Changing a nanobody at its interface with a cupin domain-containing protein

Target, a cupin domain-containing protein: MKIKYSFNEAFPFGWSGIKGWAYNSKGDFSGASAAVFEVDGAHGKVQTSLSDRIYYVIEGRGEFFVGKEVVPVRSTDVVIIPRDTEYDYKGEIKLFLVHTPAYDDEYEIRF

Starting nanobody: QVQLQESGGGLVQPGGSLRLSCAASGTTVSSKSMGWYRQAPGKERELVASILSSGSINYAESVEGRFTISRDNVKNTLYLQMNSLKPEDTAMYYCRDYQSGSWGQGTQVTVSS

Backbone model:
């Protein structure tokens, strides 16, 4: 089983204000998936019925909007977003994200 | 099962061109996030070019302006057009279906004077 996923192999994606790099897909490892983000703006409201999300704030600051709560964040904070929970965030932030189980776009709801 | 088979590699002089092909089965190239990767001896494998399911394209800085990723929906085939080849482009080149995690067997590209 592949253990190390380097940034050189990471798969890039993004949209307005968001740059992302996905380290592994569900096909690589179904138990969890990892990505990093560089954010200058807002994510856009989403919800998944599949995965819990764990964010670690690598650097910067901003706000997460989780359900009805507004959660200010800064470097070294962790935010846990259970599945079936609408969320968004905004700021100038570098984030590490884990989905458990691994991300599957089929289960993503975008508003 | 997703199966990917690369072809089109070979020996070429600096400044030359090659077109790599990746024939796919068990997946639909036109609707999936696909990538070309390379691994030179003693180096980590690296992403060279990618095309997302949305159609968005990315290139590694070292190949931007020289390489072009494309796909043919009818033939279910991913391509990498490599122009202005340099000795540093020498590597085994792999096609990947990102979502499935499947890799091809690779095709060798050797650029030498």
């Amino acid at each position: 089983m592949k253990i190390k996923y380097s940034f050189n192999e990471a798969f890039p994606f993004g949209w307005s204000g968001i740059k992302g790099w996905a380290y592994n897909s569900k096909g690589d490892f179904s138990g969890a998936s990892a990505a990093v983000f560089e954010v200058d703006g807002a994510h856009g409201k989403v919800q998944t019925s599949l995965s819990d999300r764990i964010y670690y704030v690598i650097e910067g600051r901003g706000e997460f909007f989780v359900g009805k709560e507004v959660v200010p964040v800064r470097s070294t904070d962790v935010v846990i977003i259970p599945r079936d929970t609408e969320y968004d965030y905004k700021g100038e932030i570098k984030l590490f994200l884990v989905h458990t189980p691994a991300y599957d776009d089929e289960y993503e709801i975008r508003f | 099962q997703v199966q990917l088979q690369e072809s089109g590699g070979g020996l070429v002089q600096p400044g030359g061109s090659l077109r790599l092909s990746c024939a796919a089965s068990g997946t639909t190239v036109s609707s999936k996030s696909m990538g070309w990767y390379r691994q030179a001896p003693g180096k980590e494998r690296e992403l060279v070019a990618s095309i997302l399911s949305s159609g968005s394209i990315n290139y590694a800085e070292s190949v931007e302006g020289r390489f072009t990723i494309s796909r043919d929906n009818v033939k279910n085939t991913l391509y990498l057009q490599m122009n202005s080849l340099k000795p540093e482009d020498t590597a085994m080149y792999y096609c990947r279906d990102y979502q499935s995690g499947s890799w091809g067997q690779g095709t060798q590209v050797t650029v030498s004077s």

Residues are numbered sequentially along each chain, not by an antibody scheme. The target site includes helical N8 and E9, strand residues F11, P12 and A22, a loop from Y23 to D28, and K2, K4 and S6 near the N-terminus. The binder meets it with its framework and its three complementarity-determining regions (CDRs). Nothing here has been assayed: structures and effects on binding are all model predictions.

Binder G101, in CDR3, only grazes target S25, G27 and D28. What does G101R do?

Result: The variant is far less likely to bind, by the model. It has no reliable pose, so its contacts cannot be read. Arginine might seem a natural partner for target D28, but there may be too little room for it.

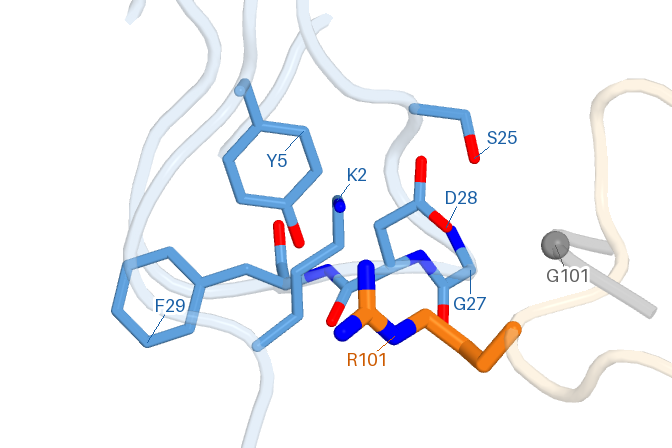
G101R laid onto the earlier pose near target S25, G27 and D28, with the old side chain gray, the new one orange and target residues blue. The close-ups each come from a single predicted structure, whose polar contacts are dashed; the text goes by what most predictions agree on, which may be fewer bonds.

What if the same glycine beside the target loop takes a small, neutral side chain, as in G101T?

Result: It comes out far behind in the prediction. Threonine rests against target G27 and D28, but binder R45 loses its salt bridge and packing with target E9, and binder Q99 loses its backbone hydrogen bond to target S25. Even modest bulk here seems to unsettle contacts elsewhere.

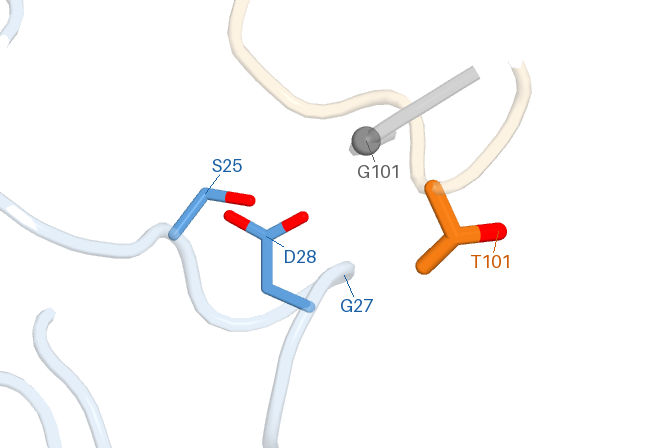
G101T beside target S25, G27 and D28.

Binder G35, in CDR1, has only slight contact with target F11. How does G35Y fare?

Result: The model rates it less likely to bind than the start. Tyrosine packs against target F11 and P12 and hydrogen-bonds to the P12 backbone, but the pose shifts. Binder Y37, R45 and R96 gain hydrogen bonds, while binder S33 leaves target F11 and binder E44 loses its links to target K4 and S6. Accommodating the ring probably costs more than the new contacts repay.

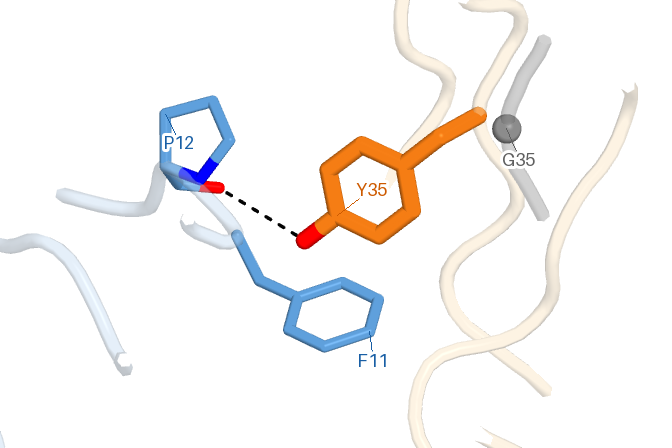
G35Y with target F11 and P12.

Proline restricts the backbone, whereas glycine leaves it free. What follows from G101P, at the binder position that skims target S25, G27 and D28?

Result: This variant falls behind the start in the prediction. Proline lies against target G27 and binder L47 gains contact with target E9, but binder Y37 and R45 stop packing there, and binder Q99 loses its bond to target S25. Glycine's small size or its flexibility may be what lets both ends of the interface fit.

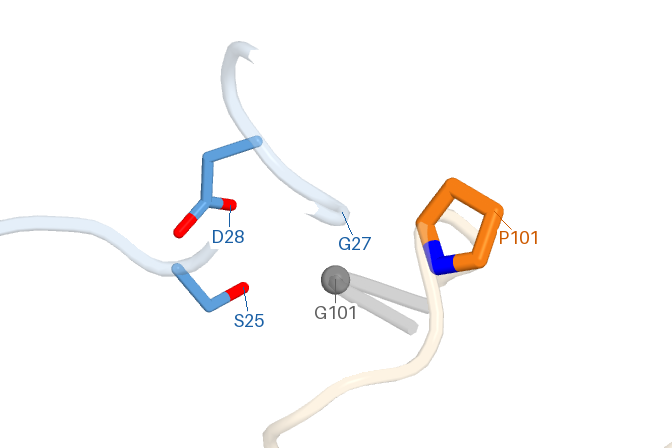
G101P near target S25, G27 and D28.

Binder S100, in CDR3, lightly brushes target S25 and G27. What happens when S100A removes its hydroxyl?

Result: The prediction is essentially unchanged, and the change is not kept. Alanine just reaches target G27, and the hydroxyl appears to contribute little.

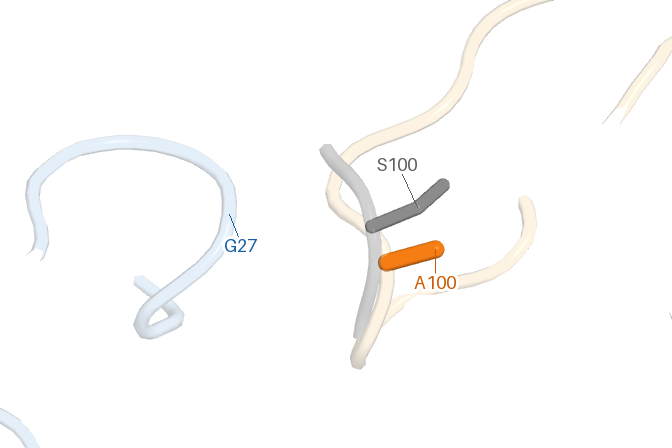
S100A next to target G27.

Binder L52, in CDR2, rests on target F11 and F13. In CDR3, Q99 hydrogen-bonds through its backbone to target S25 and G27, and G101 grazes the same loop. What does L52N + Q99T + G101H do?

Result: The combination is less likely to bind, by the model. Histidine hydrogen-bonds to target S25 and packs along S25 to G27, but binder N52 makes only faint contact and T99 none that lasts. Binder Y98 also loses its backbone bond to target S25. The losses may outweigh the gains, though no single change can be blamed.

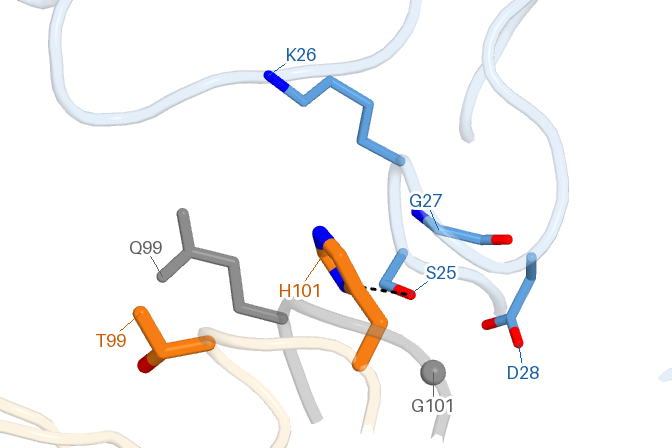
G101H and Q99T with target S25, K26, G27 and D28.

Binder Y98, in CDR3, nestles against target F11, A22 and S25, hydrogen-bonds to the backbone of target A22 and N24, and bonds through its own backbone to S25. Binder I51, in CDR2, hardly meets target F11, and binder S100 skims the target loop. How does I51Q + Y98G + S100N compare?

Result: It lands far behind in the prediction, with no dependable pose. Losing the well-connected ring is the likeliest cause, but this variant does not isolate it.

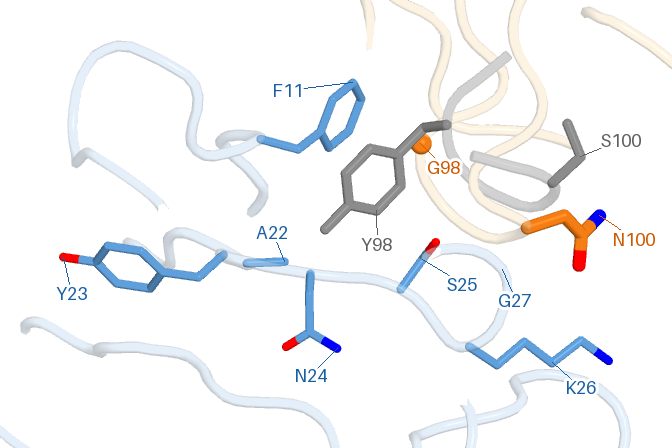
Y98G and S100N with target F11 and A22 through G27.

L52M replaces the binder leucine lying on target F11 and F13 with a more flexible hydrophobic side chain. What is the effect?

Result: The variant is about as likely to bind as the start, by the model, and is not carried forward. Methionine keeps only the packing with target F13, which suggests that reaching F11 from here is dispensable.

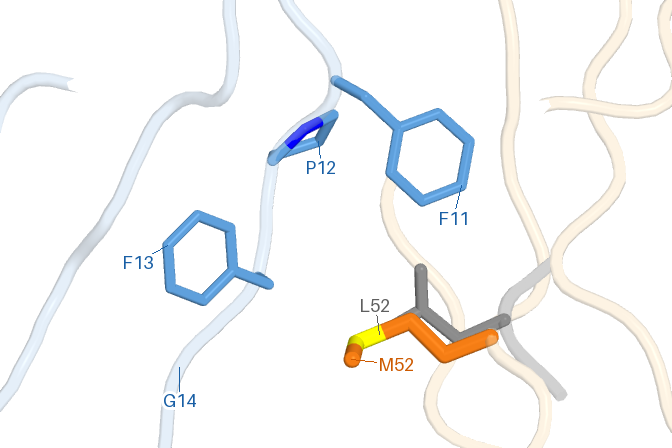
L52M alongside target F11 through G14.

Binder N58, in CDR2, contacts target P12. In CDR3, R96 forms a salt bridge with target D28, and Y98 lies against target F11, A22 and S25. What comes of N58S + R96Q + Y98E?

Result: Binding is far less likely, by the model, which cannot place the binder with confidence. Removing a positive charge near target D28 and putting a carboxylate against nonpolar F11 could both contribute.

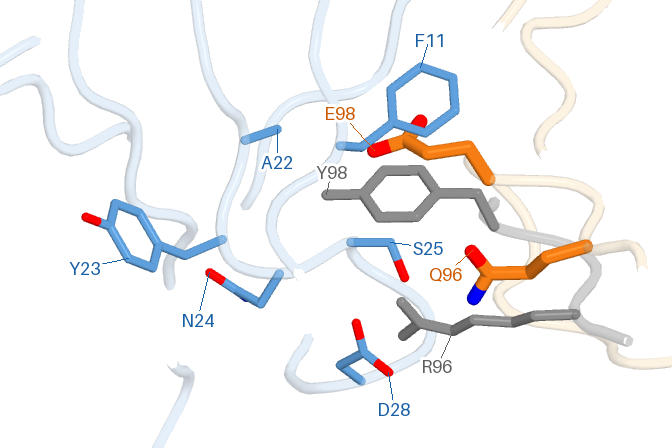
Y98E and R96Q with target F11, A22 through S25, and D28.

What does Y98I do alone, exchanging the binder ring at target F11, A22 and S25 for a branched hydrophobic side chain?

Result: The prediction puts it far behind. Isoleucine retains packing with target F11 and the backbone bond to S25, but loses tyrosine's other contacts. Being hydrophobic is apparently not enough here.

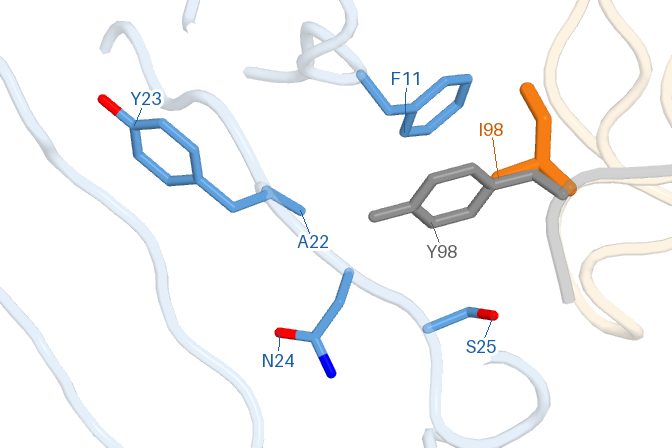
Y98I facing target F11 and A22 through S25.

The same binder tyrosine hydrogen-bonds to the backbone of target A22 and N24. How does Y98N, with its small polar amide, fare?

Result: It is much less likely to bind, by the model. No trustworthy pose emerges to explain why, though asparagine is plausibly too short to fill the ring's place.

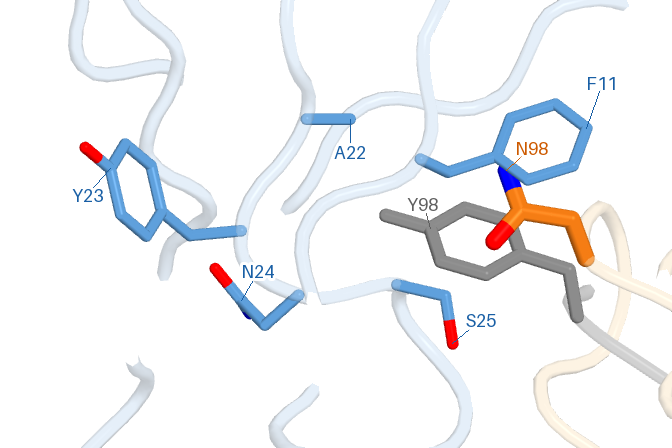
Y98N with target F11 and A22 through S25.

L52T puts a shorter, partly polar residue where binder leucine meets target F11 and F13. What happens?

Result: The variant comes out ahead in the prediction and becomes the best design so far, so L52T is carried forward. Threonine packs against target F13 alone. Methionine does likewise without a gain, so the contacts do not explain the difference.

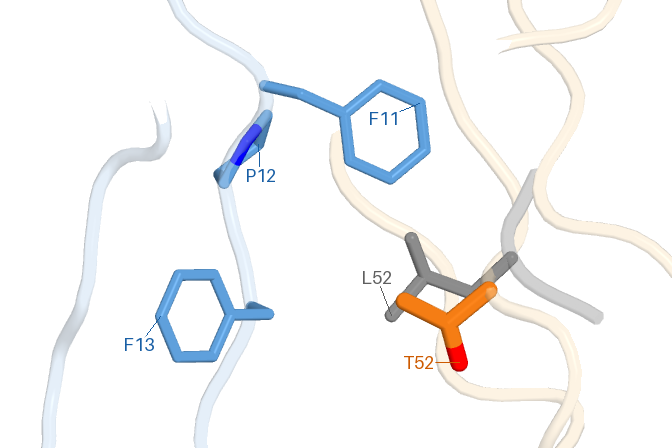
L52T near target F11, P12 and F13.

With L52T in place, what does G101D do at the binder glycine that grazes target S25, G27 and D28?

Result: It trails the best design so far by a wide margin in the prediction. Aspartate presses against target G27 and D28, bringing two negative charges together, and binder R45 loses its salt bridge and packing with target E9. Repulsion may contribute, but neutral and positive replacements also fall behind, so losing glycine is probably the shared problem.

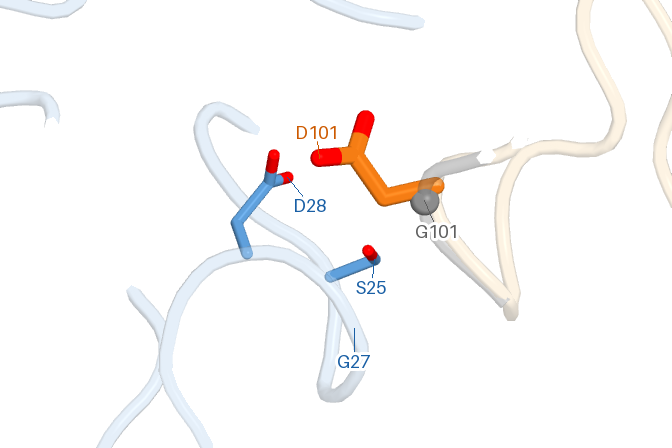
G101D beside target S25, G27 and D28.

Binder S50, in CDR2, sits against target F11, binder R96 pairs with target D28, and binder S100 just reaches target G27. What is the effect of S50G + R96S + S100G?

Result: By the model, this variant is far less likely to bind. Binder G50 scarcely meets target F11, and binder S96 has no stable partner, although binder L47 gains contact with target E9 and F11. Both variants that remove R96 fare very poorly, which hints that its salt bridge matters, but neither tests it alone.

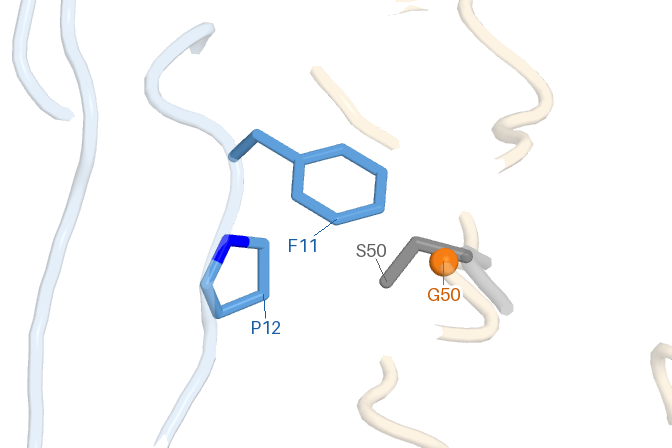
S50G with target F11 and P12.

Binder Y98 packs against target F11, A22 and S25, with its hydroxyl bonded to the backbone of A22 and N24. What happens when Y98F removes that hydroxyl?

Result: The model finds it more likely to bind, and Y98F joins L52T in the best design so far. Phenylalanine gives up both side-chain hydrogen bonds but keeps the packing, extends it to target N24 and retains the backbone bond to S25. Elsewhere, binder E46 leaves target N8 and binder R45 sits near the like charge of target K2. Taken with isoleucine and asparagine, this suggests that the flat ring is what counts. The hydroxyl's bonds may not repay the cost of stripping away its water.

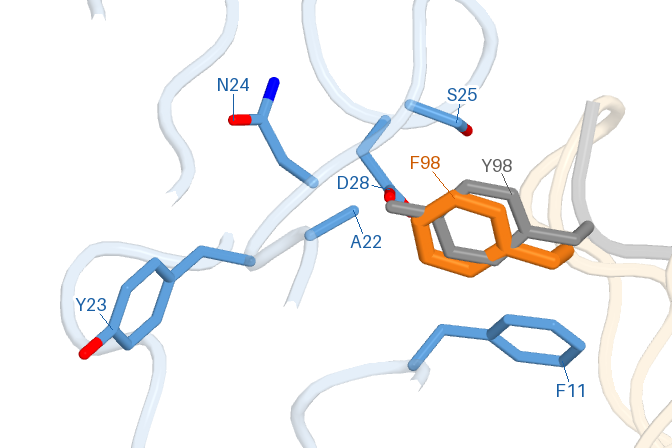
Y98F among target F11, A22 through S25, and D28.

Binder S33, in CDR1, contacts target F11, binder Q99 makes backbone bonds to target S25 and G27, and binder S100 brushes those two residues. How does S33N + Q99D + S100E compare?

Result: It moves ahead in the prediction, and all three changes are kept. Binder N33 still meets target F11, binder D99 keeps the bond to target S25 but not to G27, and binder E100 only skims target G27. These contacts do not account for the gain, and no one change can take the credit.

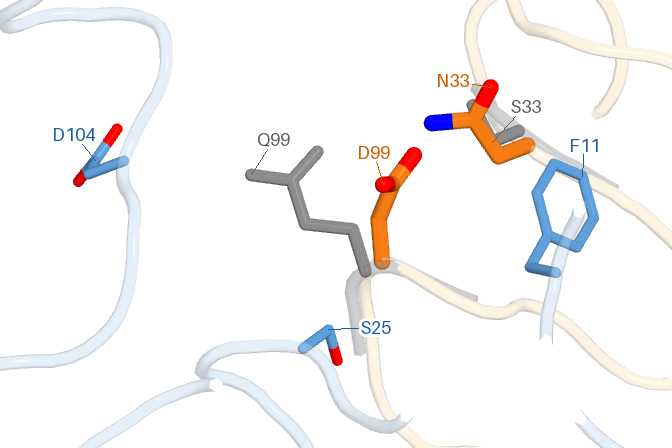
Q99D and S33N with target F11, S25 and D104.

The best design overall carries S33N + L52T + Y98F + Q99D + S100E. By the model, it is far more likely to bind than the start, and its interface is predicted with confidence.

Final nanobody: QVQLQESGGGLVQPGGSLRLSCAASGTTVSSKNMGWYRQAPGKERELVASITSSGSINYAESVEGRFTISRDNVKNTLYLQMNSLKPEDTAMYYCRDFDEGSWGQGTQVTVSS

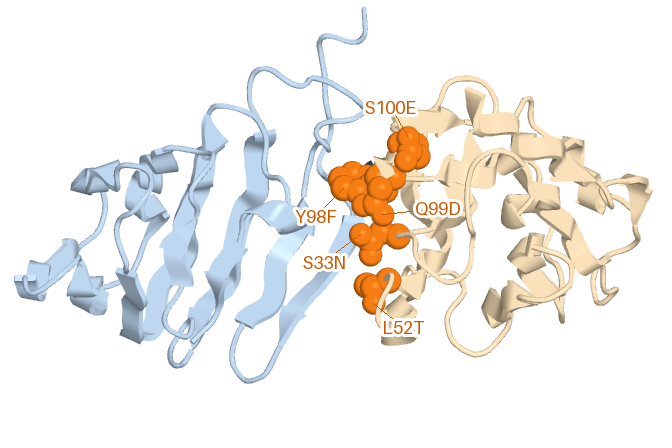
The final complex, with the target pale blue, the binder pale orange and side chains that differ from the start as orange spheres.

Against this target, the predictions favor an aromatic ring at binder position 98, with phenylalanine ahead of tyrosine, lying against target F11 and A22 through S25. Around it, the favored design has small polar residues at binder positions 33, 50 and 58 against target F11 and P12, and framework Y37 and L47 against target E9 and P12. It also keeps three salt bridges: binder E44 to target K4, binder R45 to target E9 and binder R96 to target D28. The individual worth of these supporting contacts is untested.

The predictions also favor threonine at binder position 52, although it is not among the final design's steady contacts, and they accept acidic residues at 99 and 100 in company with N33. They argue against replacing binder G101, putting a bulky ring at 35 or giving up the ring at 98, and more tentatively against removing R96.